Q: The target is a viral KTSC domain-containing protein: MNKQEILNEFRKKQYFAFSFQKADGSVRYALGTNDNEYISKYWNPSKEGGYEEPEDVVRYFDVDANAWRSFRVDRFISMEPY

The starting binder is a nanobody: QVQLQESGGGLVQAGGSLRLSCAASGSTDRLVIMGWYRQAPGKQRELVAHSTEGGNIYYADSVKGRFTISRDNAKNTVYLQMNSLKPEDTAVYYCNAIFRNSGGRYYAYWGQGTQVTVSS

Predicted structure:
Amino acid sequence: MNKQEILNEFRKKQYFAFSFQKADGSVRYALGTNDNEYISKYWNPSKEGGYEEPEDVVRYFDVDANAWRSFRVDRFISMEPY
Amino acid sequence: QVQLQESGGGLVQAGGSLRLSCAASGSTDRLVIMGWYRQAPGKQRELVAHSTEGGNIYYADSVKGRFTISRDNAKNTVYLQMNSLKPEDTAVYYCNAIFRNSGGRYYAYWGQGTQVTVSS
């Protein structure tokens, strides 16, 4: 999937599960959220201004980590059903 | 095997209140999110409220200020206090629970649904 297709899938639900391959080759299963009231309680590195998300990277707020995480578009595996 | 036991639905007059309960049992996996969806006849199922195990809460705009979700982690139970009910709240309300297994995979279980009917 390309970046826009991934972002469209993420927008379908308030909470979304997916998988991607980490740099070490292992798989991360992630649960993300789009809930801005929830996210605003946590520090966001992109809030320091001037940040533009690289075209080959997707950022998401990880519910288990309570933090922003990112992954490379070319390492995305799939949306996970729930 | 996971089971979700829902209760608290029924018929109520507009302006009234109901409290829904849903207890999850049958799994030792982490219970990450519990919450409520609803489906009115001829409409898509919509998210009403979610509560994470860390205490973060989401409400749909249509219910903010009227509905309160709470969670008892010791009992794996979620509650939905529904106040100032309107006919538009008439729907089948479904409990939803999202678990994470030891392999890190997420999965969901759904209740059978409980009817809430609000008469004018």

How does it sit?

A: Every structure and outcome here is computed rather than measured. With each chain numbered sequentially, CDR1 meets target Tyr15 and Asp64, while CDR2 lies against target Gln14, Tyr15, Tyr38 and Lys41. CDR3 covers target Tyr29 to Leu31, Asp64, Glu80 and Tyr82.

Q: Binder Ile33 rests on target Tyr15, Gly103 grazes target Tyr29, and Ala108 meets target Tyr82. Should p.Ile33Leu + p.Gly103Ser + p.Ala108Pro go into affinity maturation?

A: Yes; predicted binding improves, making this the baseline. All three keep their partners, and binder Tyr106 gains contact with target Tyr29. The fit may be snugger, but no single mutation can take the credit.

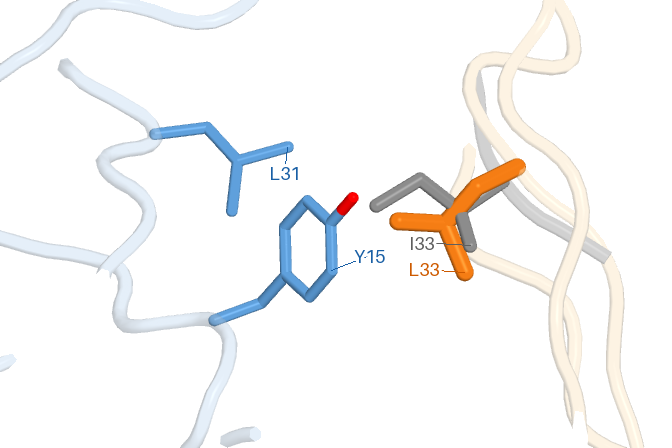
Binder p.Ile33Leu near target Tyr15 and Leu31, with the old side chain gray, the new one orange and target residues blue. Only one of the repeated predictions is pictured each time, with dashes for its possible hydrogen bonds; the discussion ignores those that don't recur across predictions.

Q: Binder Asn56 touches target Tyr38, Tyr58 lies against target Gln14 and Asp35, and Gly104 brushes target Tyr29. What's p.Asn56Tyr + p.Tyr58Asn + p.Gly104Ile likely to do?

A: It is predicted to diminish binding greatly. No reliable placement emerges, so contacts cannot identify the cause.

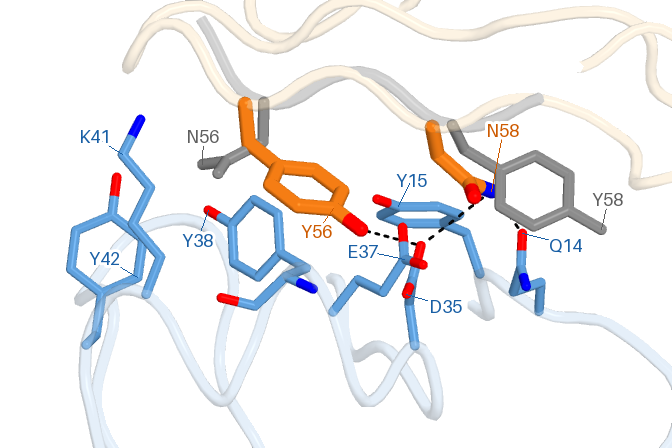
Binder p.Asn56Tyr + p.Tyr58Asn with target Gln14, Asp35 and Tyr38.

Q: Binder Tyr106 covers target Tyr29, Ala30 and Leu31 and hydrogen-bonds to target Asp64. Does p.Tyr106Phe strengthen the hold?

A: No, modelled binding gets weaker. The ring now meets target Ala17, Tyr29, Leu31 and Tyr82, leaving Ala30 and Asp64. Although binder Arg100 gains a hydrogen bond to the target's Tyr29 backbone, the missing hydroxyl probably matters as the ring's anchor.

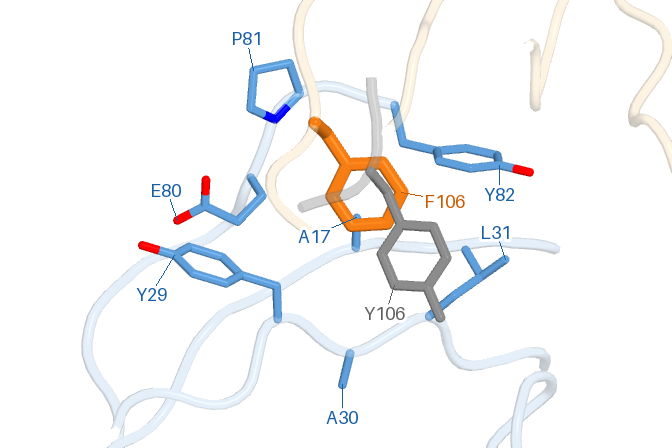
Binder p.Tyr106Phe with target Ala17, Tyr29, Leu31 and Tyr82.

Q: Binder Ser103 and Gly104 skim target Tyr29, which binder Tyr106 also covers. Is binding impaired by p.Ser103Arg + p.Gly104Leu + p.Tyr106Lys?

A: Yes, severely, in the prediction. The candidate cannot be placed with confidence. Losing the aromatic ring may contribute, but the three effects cannot be separated.

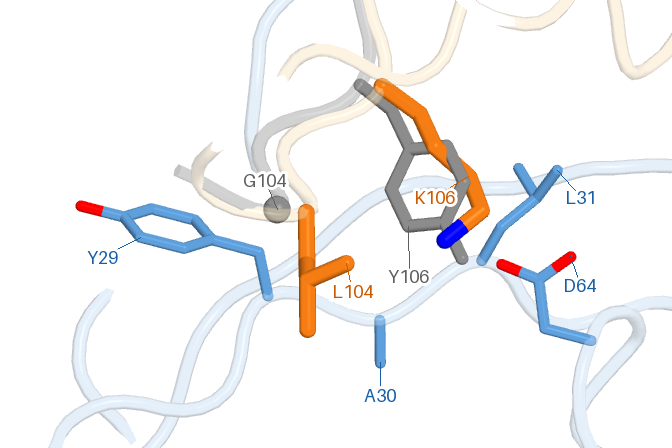
Binder p.Gly104Leu + p.Tyr106Lys, overlaid on the baseline pose, with target Tyr29, Leu31 and Asp64.

Q: Binder Asn56 leans on target Tyr38, while Ser103 and Gly104 just reach target Tyr29. Should p.Asn56Lys + p.Ser103Phe + p.Gly104Pro go forward?

A: No; it is expected to undermine binding badly, and its docking is uncertain. Proline might distort CDR3, though no contacts establish that.

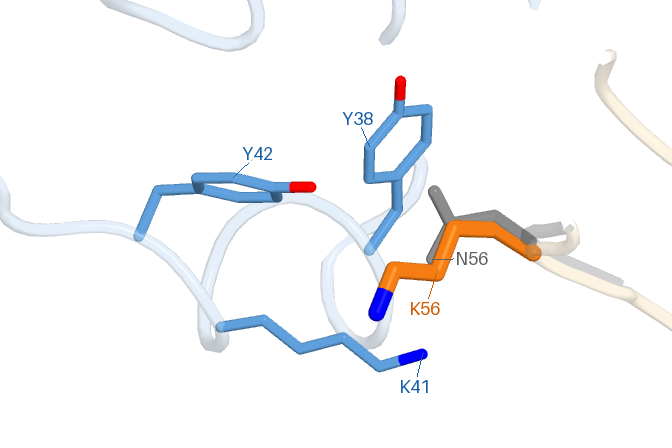
Binder p.Asn56Lys, overlaid on the baseline pose, with target Tyr38, Lys41 and Tyr42.

Q: Binder Ile98 sits against target Tyr82. What's p.Ile98Thr likely to do?

A: Enhance binding, by the prediction, so it joins the baseline. Threonine keeps that contact and adds a hydrogen bond, probably suiting a tyrosine's partly polar character. Binder Thr52 also gains packing against target Tyr38, and binder Asn56 a hydrogen bond to it.

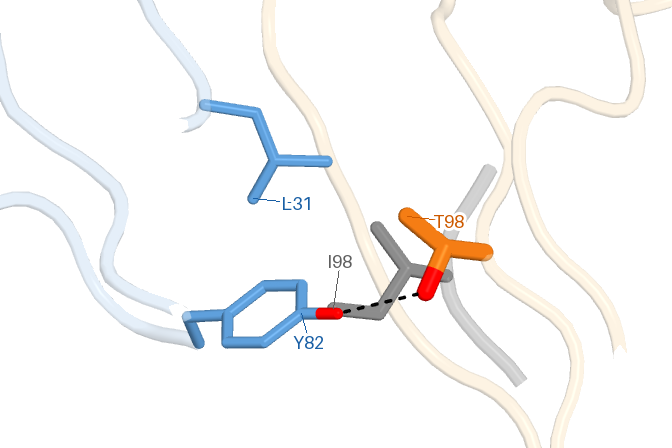
Binder p.Ile98Thr with target Leu31 and Tyr82.

Q: Binder Asn56 now hydrogen-bonds to target Tyr38, Tyr42 and Asn66, Thr98 to target Tyr82, and Tyr106 to target Asp64. Does p.Asn56Ile + p.Thr98Trp + p.Tyr106Lys tighten the grip?

A: No, computed binding gets far weaker. Ile56 touches target Tyr38, Trp98 meets target Ala17 and Tyr82, and Lys106 bonds to target Asp64 and the Tyr29 backbone. These apparently cannot offset the losses, including the hydrogen bonds at 56 and 98 and binder Arg30's salt bridge to target Asp64.

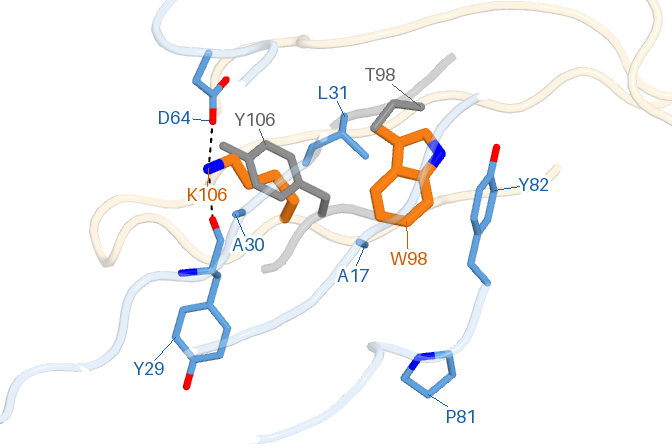
Binder p.Thr98Trp + p.Tyr106Lys with target Ala17, Tyr29, Asp64 and Tyr82.

Q: Binder Tyr58 contacts target Gln14 and Asp35. Is binding impaired by p.Tyr58Arg?

A: Not at all; predicted binding is enhanced, and the mutation enters the baseline. Arginine forms salt bridges with target Asp35 and Glu37. Matching this acidic patch probably outweighs the hydrogen bond lost between binder Asn56 and target Tyr38.

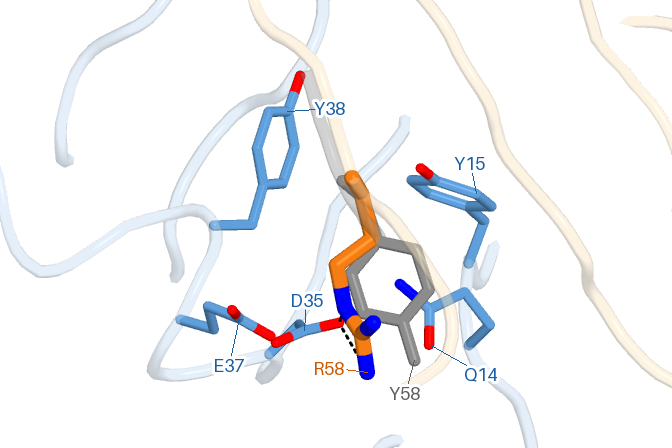
Binder p.Tyr58Arg with target Gln14, Asp35 and Glu37.

Q: Binder Arg30 pairs with target Asp64, Leu33 touches target Tyr15, and Arg105 bonds to target Tyr29 and Glu80. Should p.Arg30Tyr + p.Leu33Met + p.Arg105Lys be adopted?

A: No; it is predicted to undermine binding. Met33 still meets target Tyr15 and Lys105 target Tyr29, but Tyr30 hardly reaches target Asp64. Losing both arginines' salt bridges is a plausible cause.

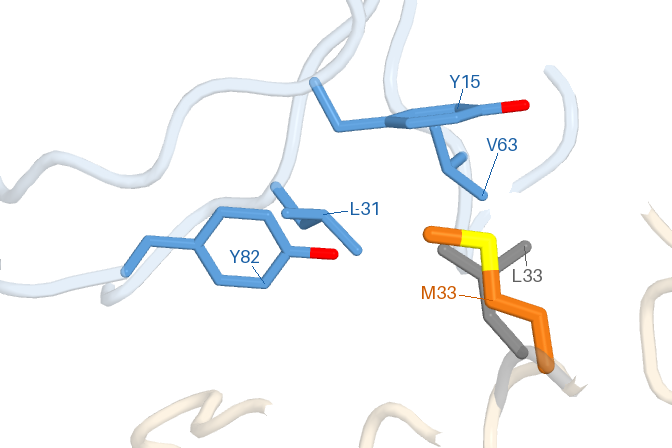
Binder p.Leu33Met with target Tyr15, Leu31 and Val63.

Q: With binder Leu33 resting on target Tyr15, what's p.Leu33Pro likely to do?

A: Sharply diminish modelled binding. Proline still touches target Tyr15, so the contacts don't explain the drop. Its constrained backbone and missing amide hydrogen may disturb the local fold.

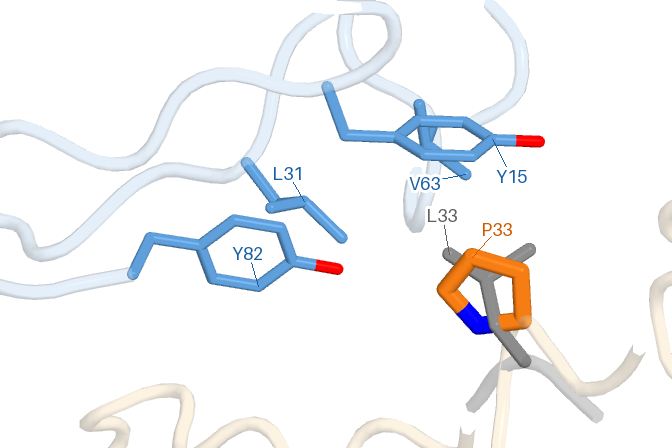
Binder p.Leu33Pro with target Tyr15, Leu31 and Val63.

Q: Binder Thr98 touches and hydrogen-bonds to target Tyr82. Does p.Thr98Asp strengthen the hold?

A: No, expected binding is far weaker, with no dependable pose. A charge may be costly to bury where neutral threonine or isoleucine fits.

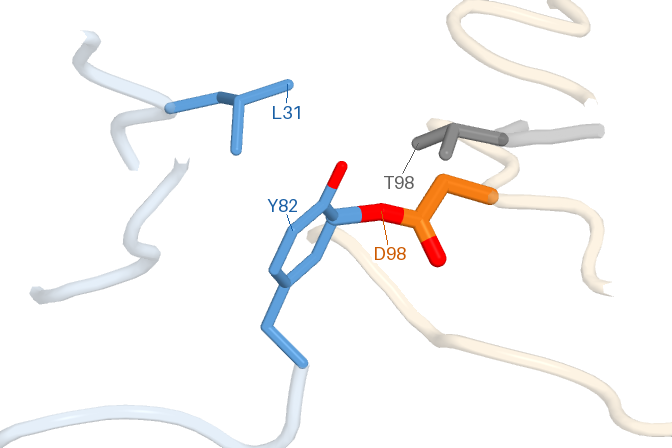
Binder p.Thr98Asp with target Leu31 and Tyr82.

Q: In the baseline, binder Arg100 only grazes target Asp64. Is binding impaired by p.Arg100Lys?

A: No, predicted binding is preserved, and the baseline stands. Lysine makes a salt bridge with target Asp64, perhaps adding little because binder Arg30 already pairs with it.

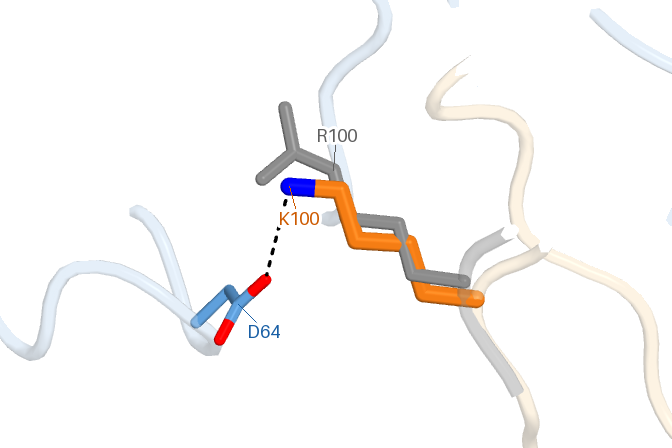
Binder p.Arg100Lys with target Asp64.

Q: Binder Arg105 hydrogen-bonds to target Tyr29 and forms a salt bridge with target Glu80. Should p.Arg105Ile go into maturation?

A: No; computed binding suffers. Isoleucine lies against target Tyr29 but makes neither polar link, suggesting that packing alone is insufficient here.

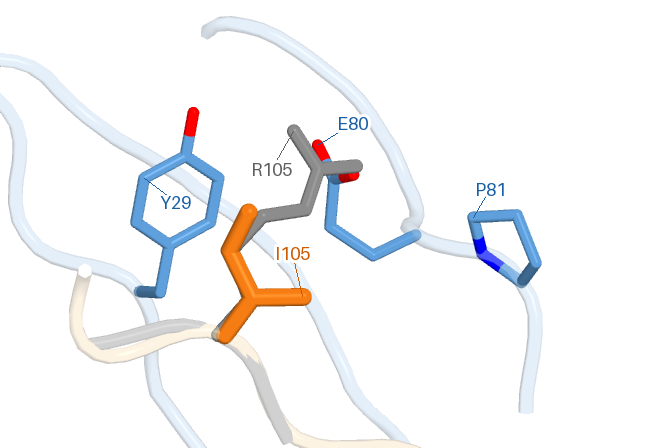
Binder p.Arg105Ile with target Tyr29 and Glu80.

Q: Binder Ile57 has no consistent partner on the target. What's p.Ile57Met likely to do?

A: Likely nothing, according to the prediction, so the baseline keeps isoleucine. Methionine only brushes target Tyr38 and Lys41, while binder Arg58 gains contact with that tyrosine. Position 57 seems peripheral.

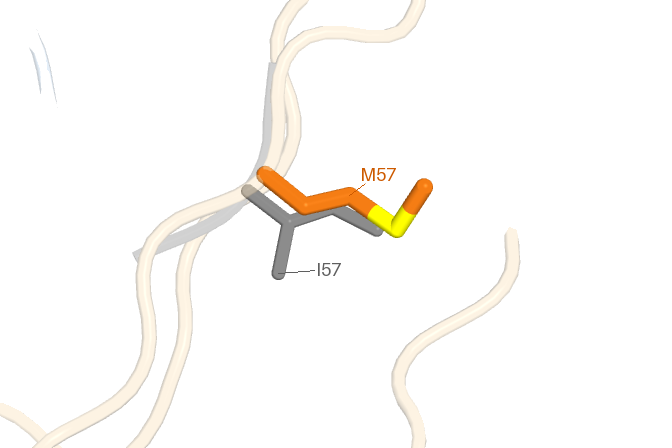
Binder p.Ile57Met, with no target residue close enough to draw.

Q: Binder Tyr106 spans target Tyr29 to Leu31 and Asp64. Does p.Tyr106Met strengthen binding?

A: No, modelled binding is much weaker, without a convincing arrangement on the target. Methionine lacks both ring and hydroxyl, and phenylalanine's milder loss suggests that each matters.

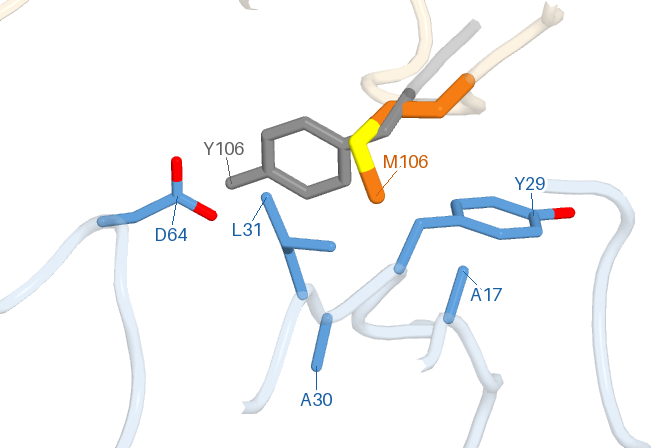
Binder p.Tyr106Met with target Tyr29, Ala30, Leu31 and Asp64.

Q: Binder His50 leans against target Tyr15. Is binding impaired by p.His50Pro?

A: Yes, the predicted loss is large, and no trustworthy complex emerges. Proline may both sacrifice that contact and disrupt the strand leading into the CDR2 loop.

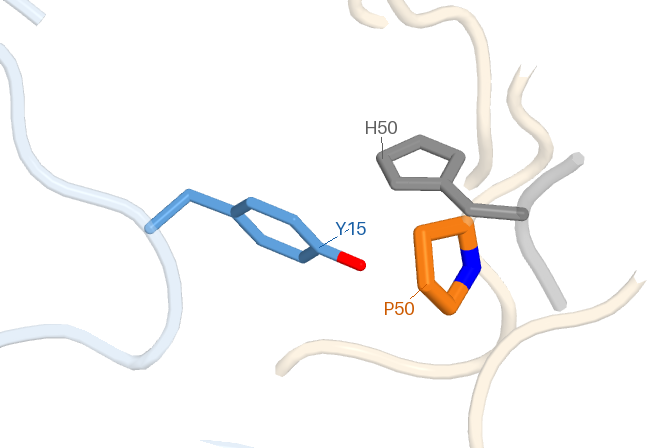
Binder p.His50Pro with target Tyr15.

Q: Binder Ile57 lacks a steady contact, Arg58 pairs with target Asp35 and Glu37, and Tyr106 bonds to target Asp64. Should p.Ile57Leu + p.Arg58Asn + p.Tyr106Phe go forward?

A: No; predicted binding falls steeply, and the placement is unresolved. Removing arginine's charge plausibly compounds the loss of tyrosine's hydroxyl.

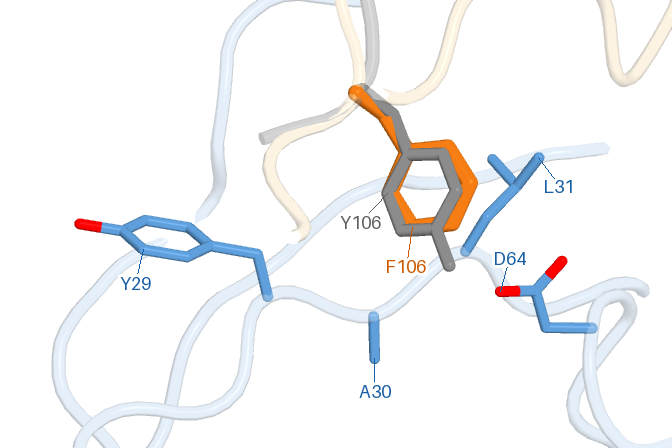
Binder p.Tyr106Phe with target Tyr29, Ala30, Leu31 and Asp64.

Q: Which candidate is best overall?

A: The one carrying p.Ile33Leu + p.Tyr58Arg + p.Ile98Thr + p.Gly103Ser + p.Ala108Pro. It is predicted to bind far better than the start, with moderate confidence in its interface.

Its sequence is: QVQLQESGGGLVQAGGSLRLSCAASGSTDRLVLMGWYRQAPGKQRELVAHSTEGGNIRYADSVKGRFTISRDNAKNTVYLQMNSLKPEDTAVYYCNATFRNSSGRYYPYWGQGTQVTVSS

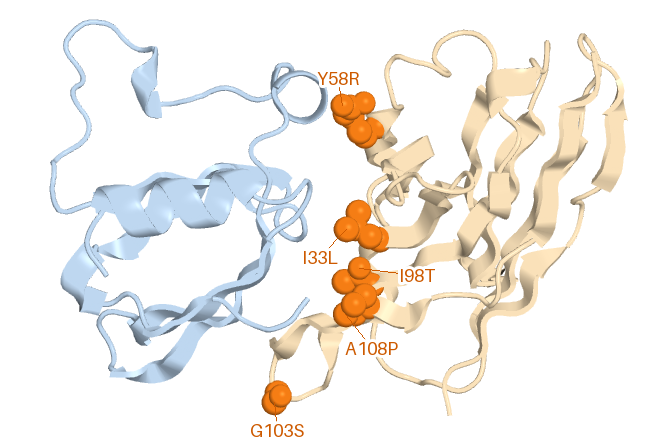
The whole final complex, with the target pale blue, the binder pale orange and side chains that differ from the start as orange spheres.

Q: What does this target want from a binder?

A: The predictions favor packing against its tyrosines, backed by hydrogen bonds and matched charges. On the binder, that means tyrosine at 106 to cover target Tyr29 to Leu31 and bond to Asp64, and small, neutral threonine at 98 for target Tyr82. Arginines suit the acidic sites: 58 for target Asp35 and Glu37, 105 for target Glu80 and, less certainly, 30 for target Asp64.

They also favor keeping binder Leu33 and His50 against target Tyr15, and polar Asn56 beside target Tyr38 and Tyr42, though 56 never changes alone. Binder positions 57 and 100 tolerate conservative swaps. The predictions disfavor proline at 33 or 50, aspartate at 98, isoleucine at 105 and every tested replacement of Tyr106. Candidates replacing binder Gly104 also fare poorly, but always alongside other mutations.